# Designing a minibinder against FAM136A

A glycine, with no side chain to cover its backbone, lies on the helical face of Parachela FAM136A considered here, among both hydrophobic and polar neighbors. Every structure and binding outcome below is computed, and none comes from an assay.

The target sequence: MEAAQKKVEDAVNGMLNEIDTSHLRNLQAQSFKCCASCCDDTKKTMEDRQRCIGSCMETVAKAQDVLGHELNDFQGRIERCIMSCQDEMKDKVTDKSLSKKVTAHYEECVIQCADTNIRALSGVTKRVQTQLSKIVK

The 70-residue starting binder: MLSESQLYFLLSLERNRRRVERYGSREARAEAARMSRELEEALEANNPDEFLRLYVKYILFVIFQPPPPP

Predicted complex (target, then binder):
Amino acid sequence: MEAAQKKVEDAVNGMLNEIDTSHLRNLQAQSFKCCASCCDDTKKTMEDRQRCIGSCMETVAKAQDVLGHELNDFQGRIERCIMSCQDEMKDKVTDKSLSKKVTAHYEECVIQCADTNIRALSGVTKRVQTQLSKIVK
Amino acid sequence: MLSESQLYFLLSLERNRRRVERYGSREARAEAARMSRELEEALEANNPDEFLRLYVKYILFVIFQPPPPP
Repeated sequence: MEAAQKKVEDAVNGMLNEIDTSHLRNLQAQSFKCCASCCDDTKKTMEDRQRCIGSCMETVAKAQDVLGHELNDFQGRIERCIMSCQDEMKDKVTDKSLSKKVTAHYEECVIQCADTNIRALSGVTKRVQTQLSKIVK
Repeated sequence: MLSESQLYFLLSLERNRRRVERYGSREARAEAARMSRELEEALEANNPDEFLRLYVKYILFVIFQPPPPP
């Protein structure tokens, strides 16, 4: 159980690191340069400068929204998979007790949920990178 | 300001926090509380990359908790 959790966690963090390297870091750098230009314009009032800065940060916000949406979808898929394992275990419970065989089957089911959803992460990564490339344009 | 995805993350966190508080062990509740404080700190520091890493860790922790007793 803990090994499956860590495996999924490591895989998702790997995806985040790849997207950061390919897109997020550069988007953030571009946003900061944009913000610096807002500050350099001595003709802007304090309010105009803040509005300018807000506009500069829209691209990073959109990138975070893309990534957040995909993470929510991934969370939902793996959660539903694990809940199906729980339902299967409930169907196999006999006389108010859990056998070691039923418990081991449940654990194998959860491991399979983790492995299946980890394999899907390569496709998720590519989809996010494609969407982020469109935002830059 | 919170993005649309950050709002969905916060709603998901609240649902998961309630589950851990209702059905979790004392150790699980303590760990969830610690993770929640780290998430709040990342938001206050305007550190979205750290927030996402902590969010992933938190939701997987909750999802992989043992099922409630029958």

Each mutant is made from the working design, the best so far, and compared with it. Substitutions are always in the binder.

## E4L and L60A

In the first helix, E4 sits near the like-charged target D65; in the third, L60 rests on target V8 and E9. Do E4L and L60A give the target a stronger partner?

No, the prediction is an equivalent one, and neither is kept. L4 only grazes D65, and A60 loses V8. Relief of repulsion may offset lost packing.

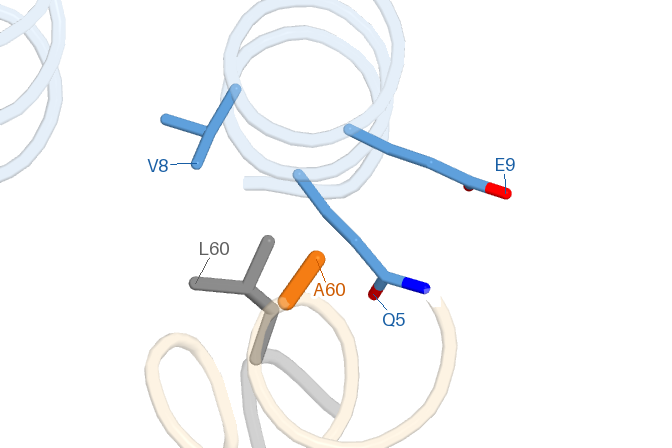
L60A beside target Q5, V8 and E9, with the old side chain gray, the new one orange and target residues blue. These views use one predicted model apiece and draw its polar contacts as dashes; the discussion ignores those that don't recur across predictions.

## I63V

I63, in the third helix, lies against target E79. Is the binder improved by I63V?

It appears so: predicted binding rises, and this becomes the working design. V63 touches target Q75, I78 and E79, while binder N16 replaces Y55 in hydrogen bonding to Q75. The smaller side chain may let the helix settle closer.

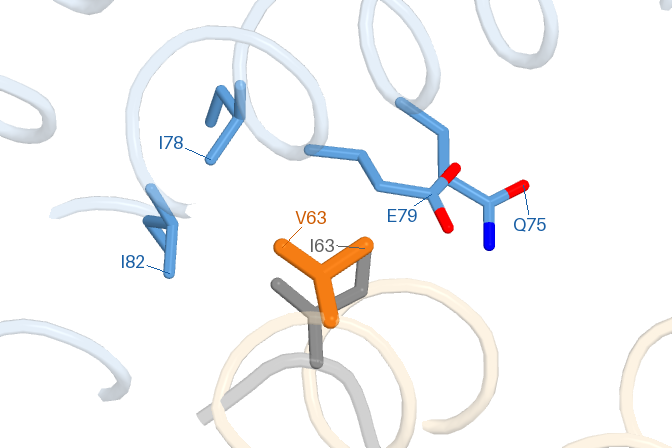
I63V with target Q75, I78, E79 and I82.

## S12N and F64Q

S12, in the first helix, brushes target N72. F64, in the third, nestles among target A4, Q5, V8, I78, I82 and V110. Should S12N with F64Q be avoided?

Yes, predicted binding drops steeply, and no reliable bound arrangement emerges. A polar amide probably suits that largely hydrophobic pocket poorly, though S12N may contribute.

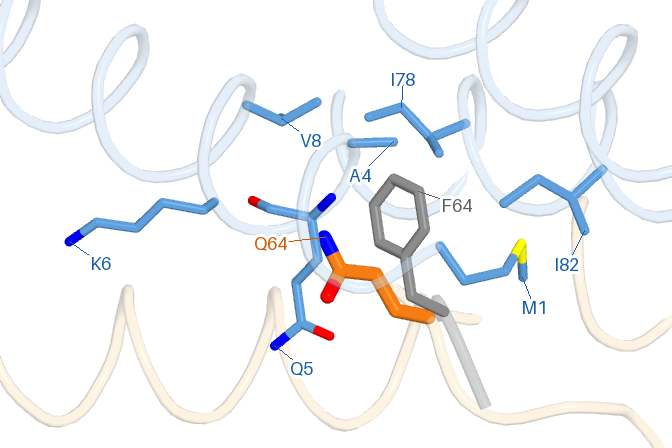
F64Q, laid onto the earlier design's pose, with target A4, Q5, V8, I78 and I82.

## R19L

R19, in the first helix, forms a salt bridge with target E79. Does R19L make a stronger partner?

No, an equivalent one in the model, so R19 stays. Leucine still touches E79 without the charge pairing, suggesting that this bridge adds little.

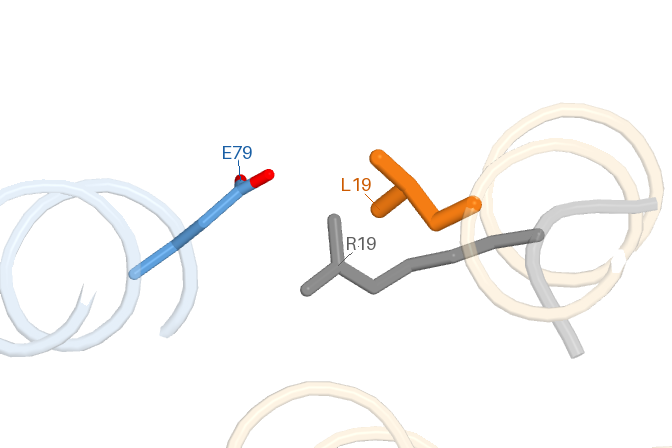
R19L beside target E79.

## Y55K

Y55, in the third helix, leans on target L71. Does Y55K improve the binder?

It appears not; predicted binding worsens. Lysine hydrogen bonds to target N72 and the G68 backbone, but binder Y8 and F9 lose contact with G68. The new polar bonds seem a poor exchange for aromatic packing.

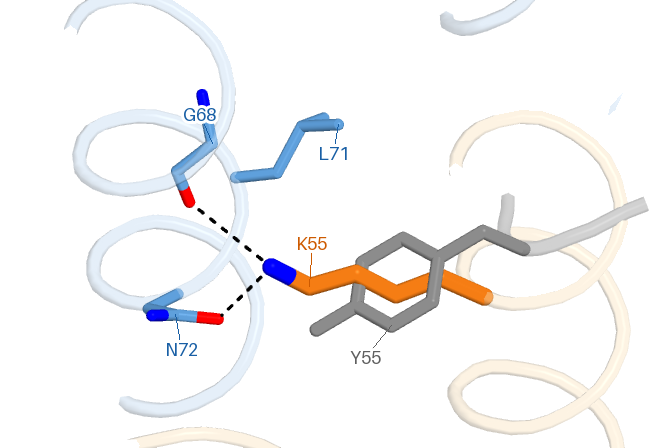
Y55K with target G68, L71 and N72.

## R53K

R53, also in the third helix, hydrogen bonds to target N17. Should R53K be avoided?

Not necessarily; it is predicted to be neutral, and is not adopted. The shorter lysine makes no lasting target contact, so that bond looks dispensable.

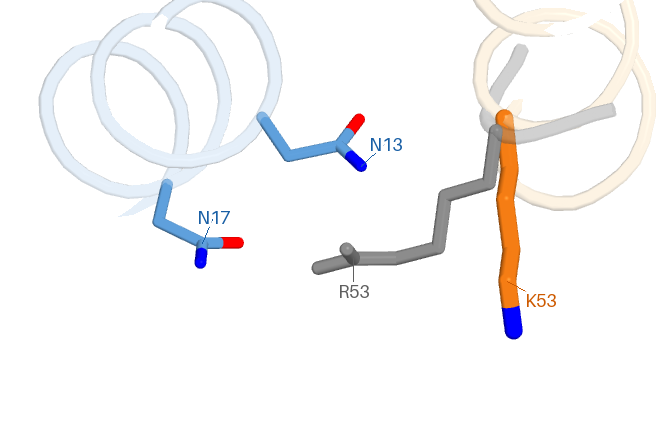
R53K near target N13 and N17.

## F64L

Binder F64 fills the pocket lined by target V8, I78, I82 and V110. Does F64L give the target a stronger partner?

No, a far weaker one by prediction, with no trustworthy placement of the binder. Leucine is hydrophobic too, so the pocket probably needs the ring's size and flat shape.

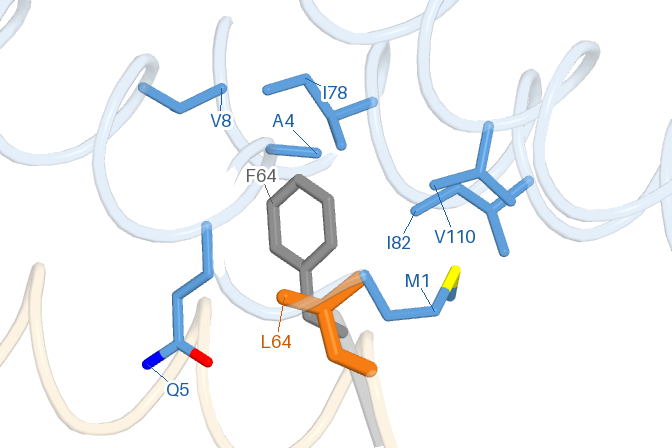
F64L with target A4, Q5, V8, I78, I82 and V110.

## V63N

Binder V63 touches target Q75, I78 and E79. Is the binder improved by V63N?

It appears not; modelled binding weakens. Asparagine retains only E79, likely because its amide is a poor match for hydrophobic I78.

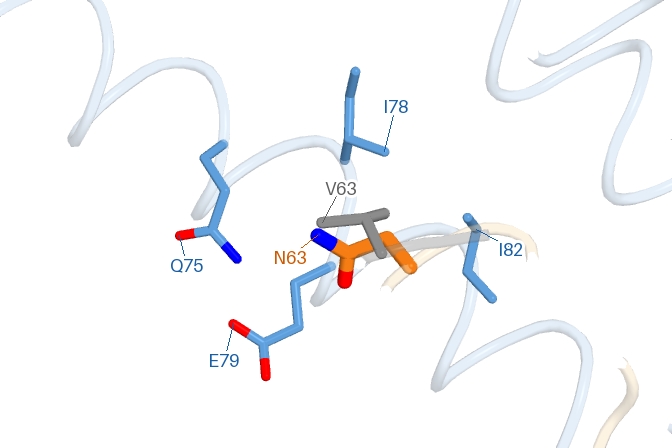
V63N with target Q75, I78, E79 and I82.

## N16V and F64L

N16, in the first helix, hydrogen bonds to target Q75, while F64 occupies the pocket. Should N16V with F64L be avoided?

Yes, computed binding falls sharply, and the complex is again uncertain. F64L does as much alone, so little can be learned about N16V.

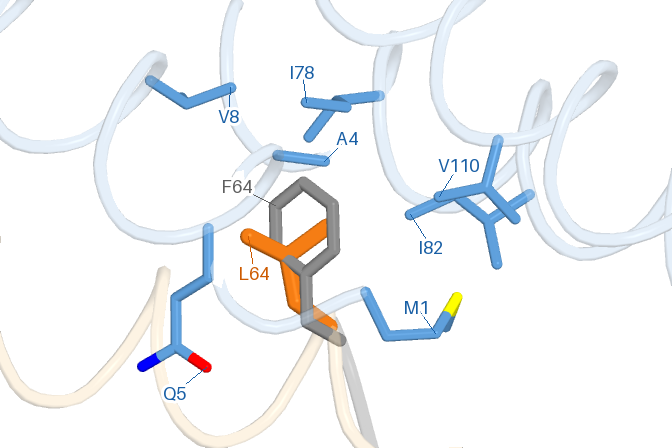
F64L with target A4, Q5, V8, I78, I82 and V110.

## L52F and F64W

L52, in the third helix, meets target L16, and F64 reaches target I78 and V110 in the pocket. Do L52F and F64W make a stronger partner?

No, the prediction is a much weaker one. The binder shifts, F52 moves to target Q64 and L67, and W64 loses I78 and V110. Either larger side chain could be forcing the move.

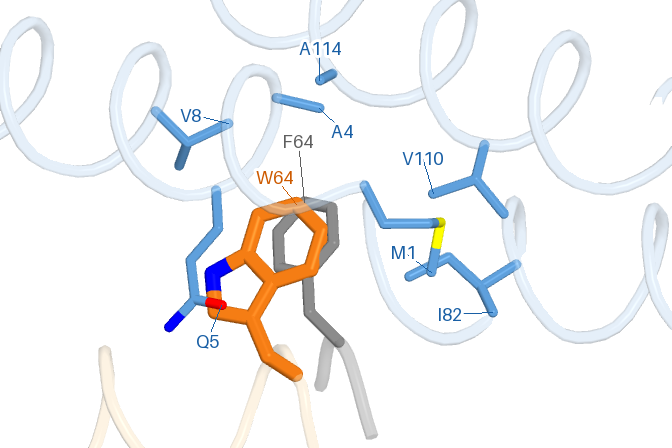
F64W with target A4, Q5, V8, I82, V110 and A114.

## L60I and V63L

Binder L60 rests on target V8 and E9, and V63 on target Q75, I78 and E79. Do L60I and V63L improve the binder?

Apparently not; predicted binding declines. Both keep their partners and I60 adds target Q5, but binder F64 loses target I78 and I82. Reshaping its neighbors may unseat the ring.

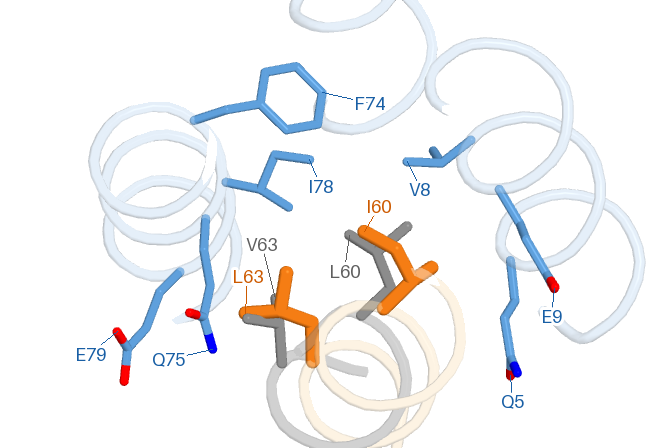
L60I and V63L with target Q5, V8, E9, Q75, I78 and E79.

## Y8E and L60E

Y8, in the first helix, covers target G68, H69 and N72 and hydrogen bonds to N72; L60 lies on target V8 and E9. Should Y8E with L60E be avoided?

Yes, predicted binding drops a long way. E8 has only a hydrogen bond to H69. E60 bonds to target Q75 but puts a negative charge against V8 and the acidic E9. Lost ring packing and the misplaced charge could both be responsible.

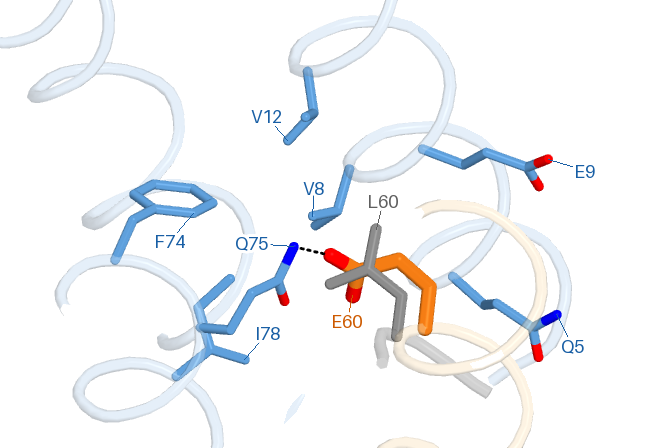
L60E with target Q5, V8, E9, V12, Q75 and I78.

## Y8F and K57R

Binder Y8 spans target G68, H69 and N72, while K57, in the third helix, touches target E9. Do Y8F and K57R give the target a stronger partner?

Yes, a stronger one in the model, and both enter the working design. F8 keeps the packing without the hydrogen bond to N72, and R57 forms a salt bridge with E9. The bridge is a plausible cause, but the effects cannot be separated.

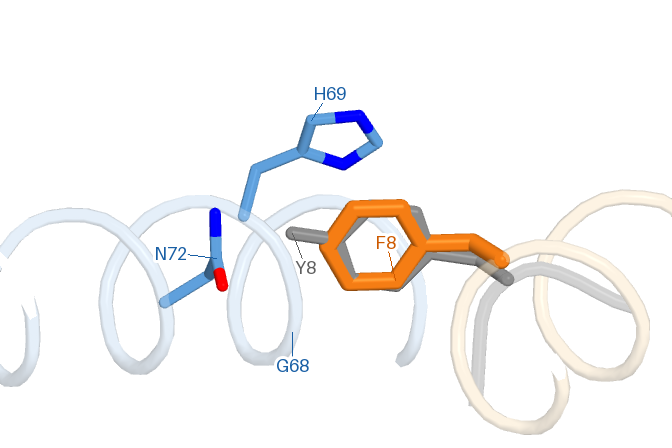
Y8F with target G68, H69 and N72.

## F9L

F9, in the first helix, lies over target G68. Is the binder improved by F9L?

It appears not; computed binding worsens. Leucine still reaches G68, but binder I59 loses target L71 and its backbone hydrogen bond to target Q75. A flat ring over glycine may help seat the whole binder.

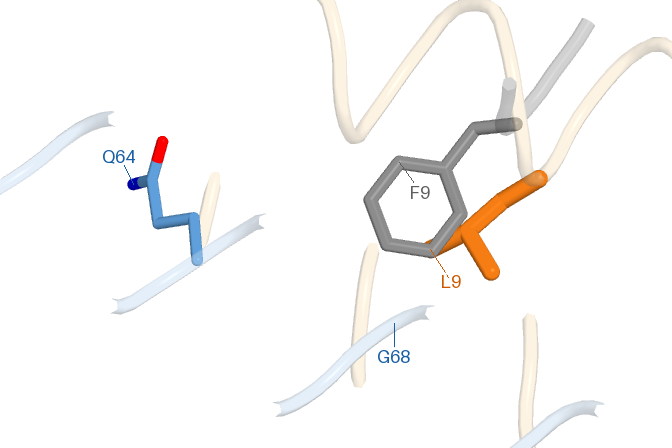
F9L with target Q64 and G68.

## P48F

P48, in the third helix, scarcely reaches target Q64. Should P48F be avoided?

No, it boosts predicted binding and joins the working design. Phenylalanine lies against Q64, probably burying surface that proline leaves open.

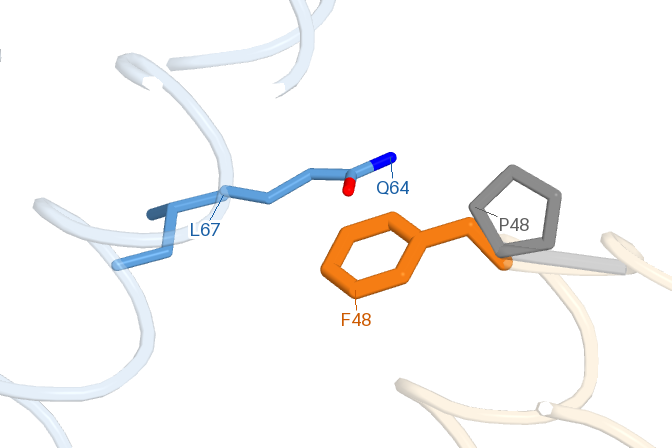
P48F with target Q64 and L67.

## F8Y and F9I

Binder F8 and F9 both cover target G68, and F8 also meets target H69 and N72. Do F8Y and F9I make a stronger partner?

No, a far weaker one is predicted. Y8 regains its hydrogen bond to N72, but neither residue holds G68, and I9 has no steady target contact. Since earlier working designs carry Y8, suspicion falls mainly on isoleucine, though it is not tested alone.

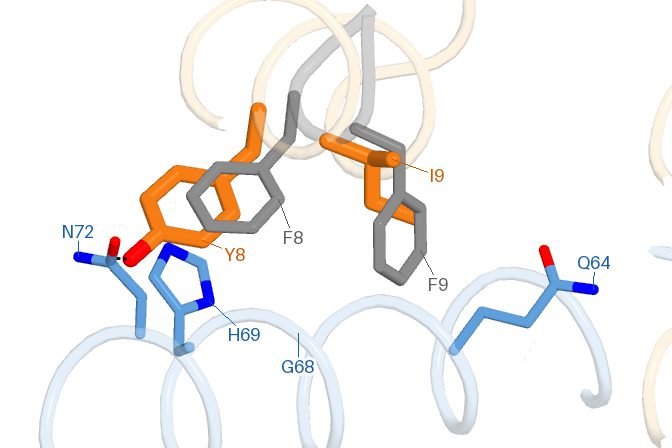
F8Y and F9I with target Q64, G68, H69 and N72.

## S5P and A42L

S5, early in the first helix, touches target Q64 and D65; A42, in the second, has no lasting target contact. Do S5P and A42L improve the binder?

It appears so: predicted binding strengthens, and both are kept. P5 adds target A61, while L42 remains off the interface. Proline may add packing and stiffen the helix's start, but leucine could help indirectly.

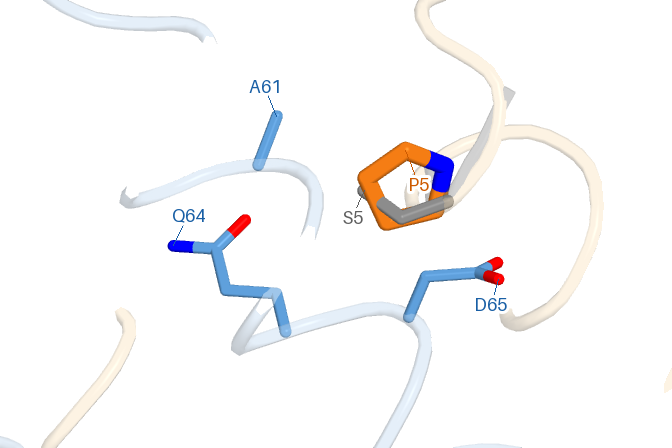
S5P with target A61, Q64 and D65.

## The final design

This last mutant is the best overall, carrying S5P, Y8F, A42L, P48F, K57R and I63V. Its modelled interface is confident, and it is predicted to bind far better than the starting binder.

Its sequence: MLSEPQLFFLLSLERNRRRVERYGSREARAEAARMSRELEELLEANNFDEFLRLYVRYILFVVFQPPPPP

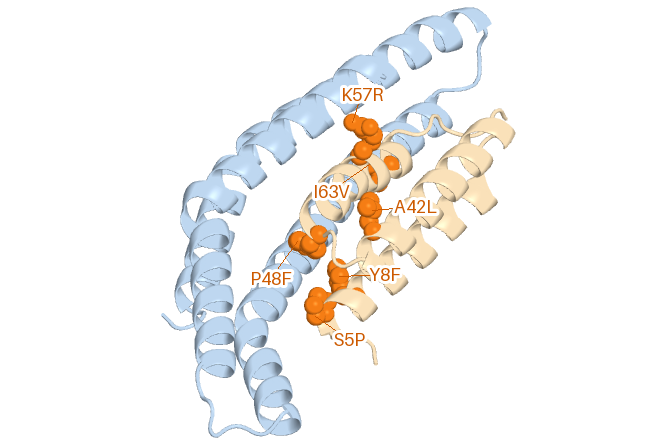
The final complex, with the target pale blue, the binder pale orange and side chains that differ from the start as orange spheres.

## What does this target want from a binder?

Above all, the predictions favor phenylalanine at binder position 64, in the pocket around target V8, I78, I82 and V110. Beside it, they favor valine at 63 over isoleucine or asparagine, with leucine retained at 60.

They also favor aromatic rings at binder positions 8 and 9 over target G68, at 55 against target L71, and at 48 against target Q64. Arginine at 57, facing target E9, and proline at 5, facing target A61, each help as part of a pair. The polar bonds from binder R19 and R53 seem optional.

The changes they disfavor are replacing F64, exchanging the ring at 9 for a branched side chain, putting lysine at 55, and placing glutamates at 8 and 60 together.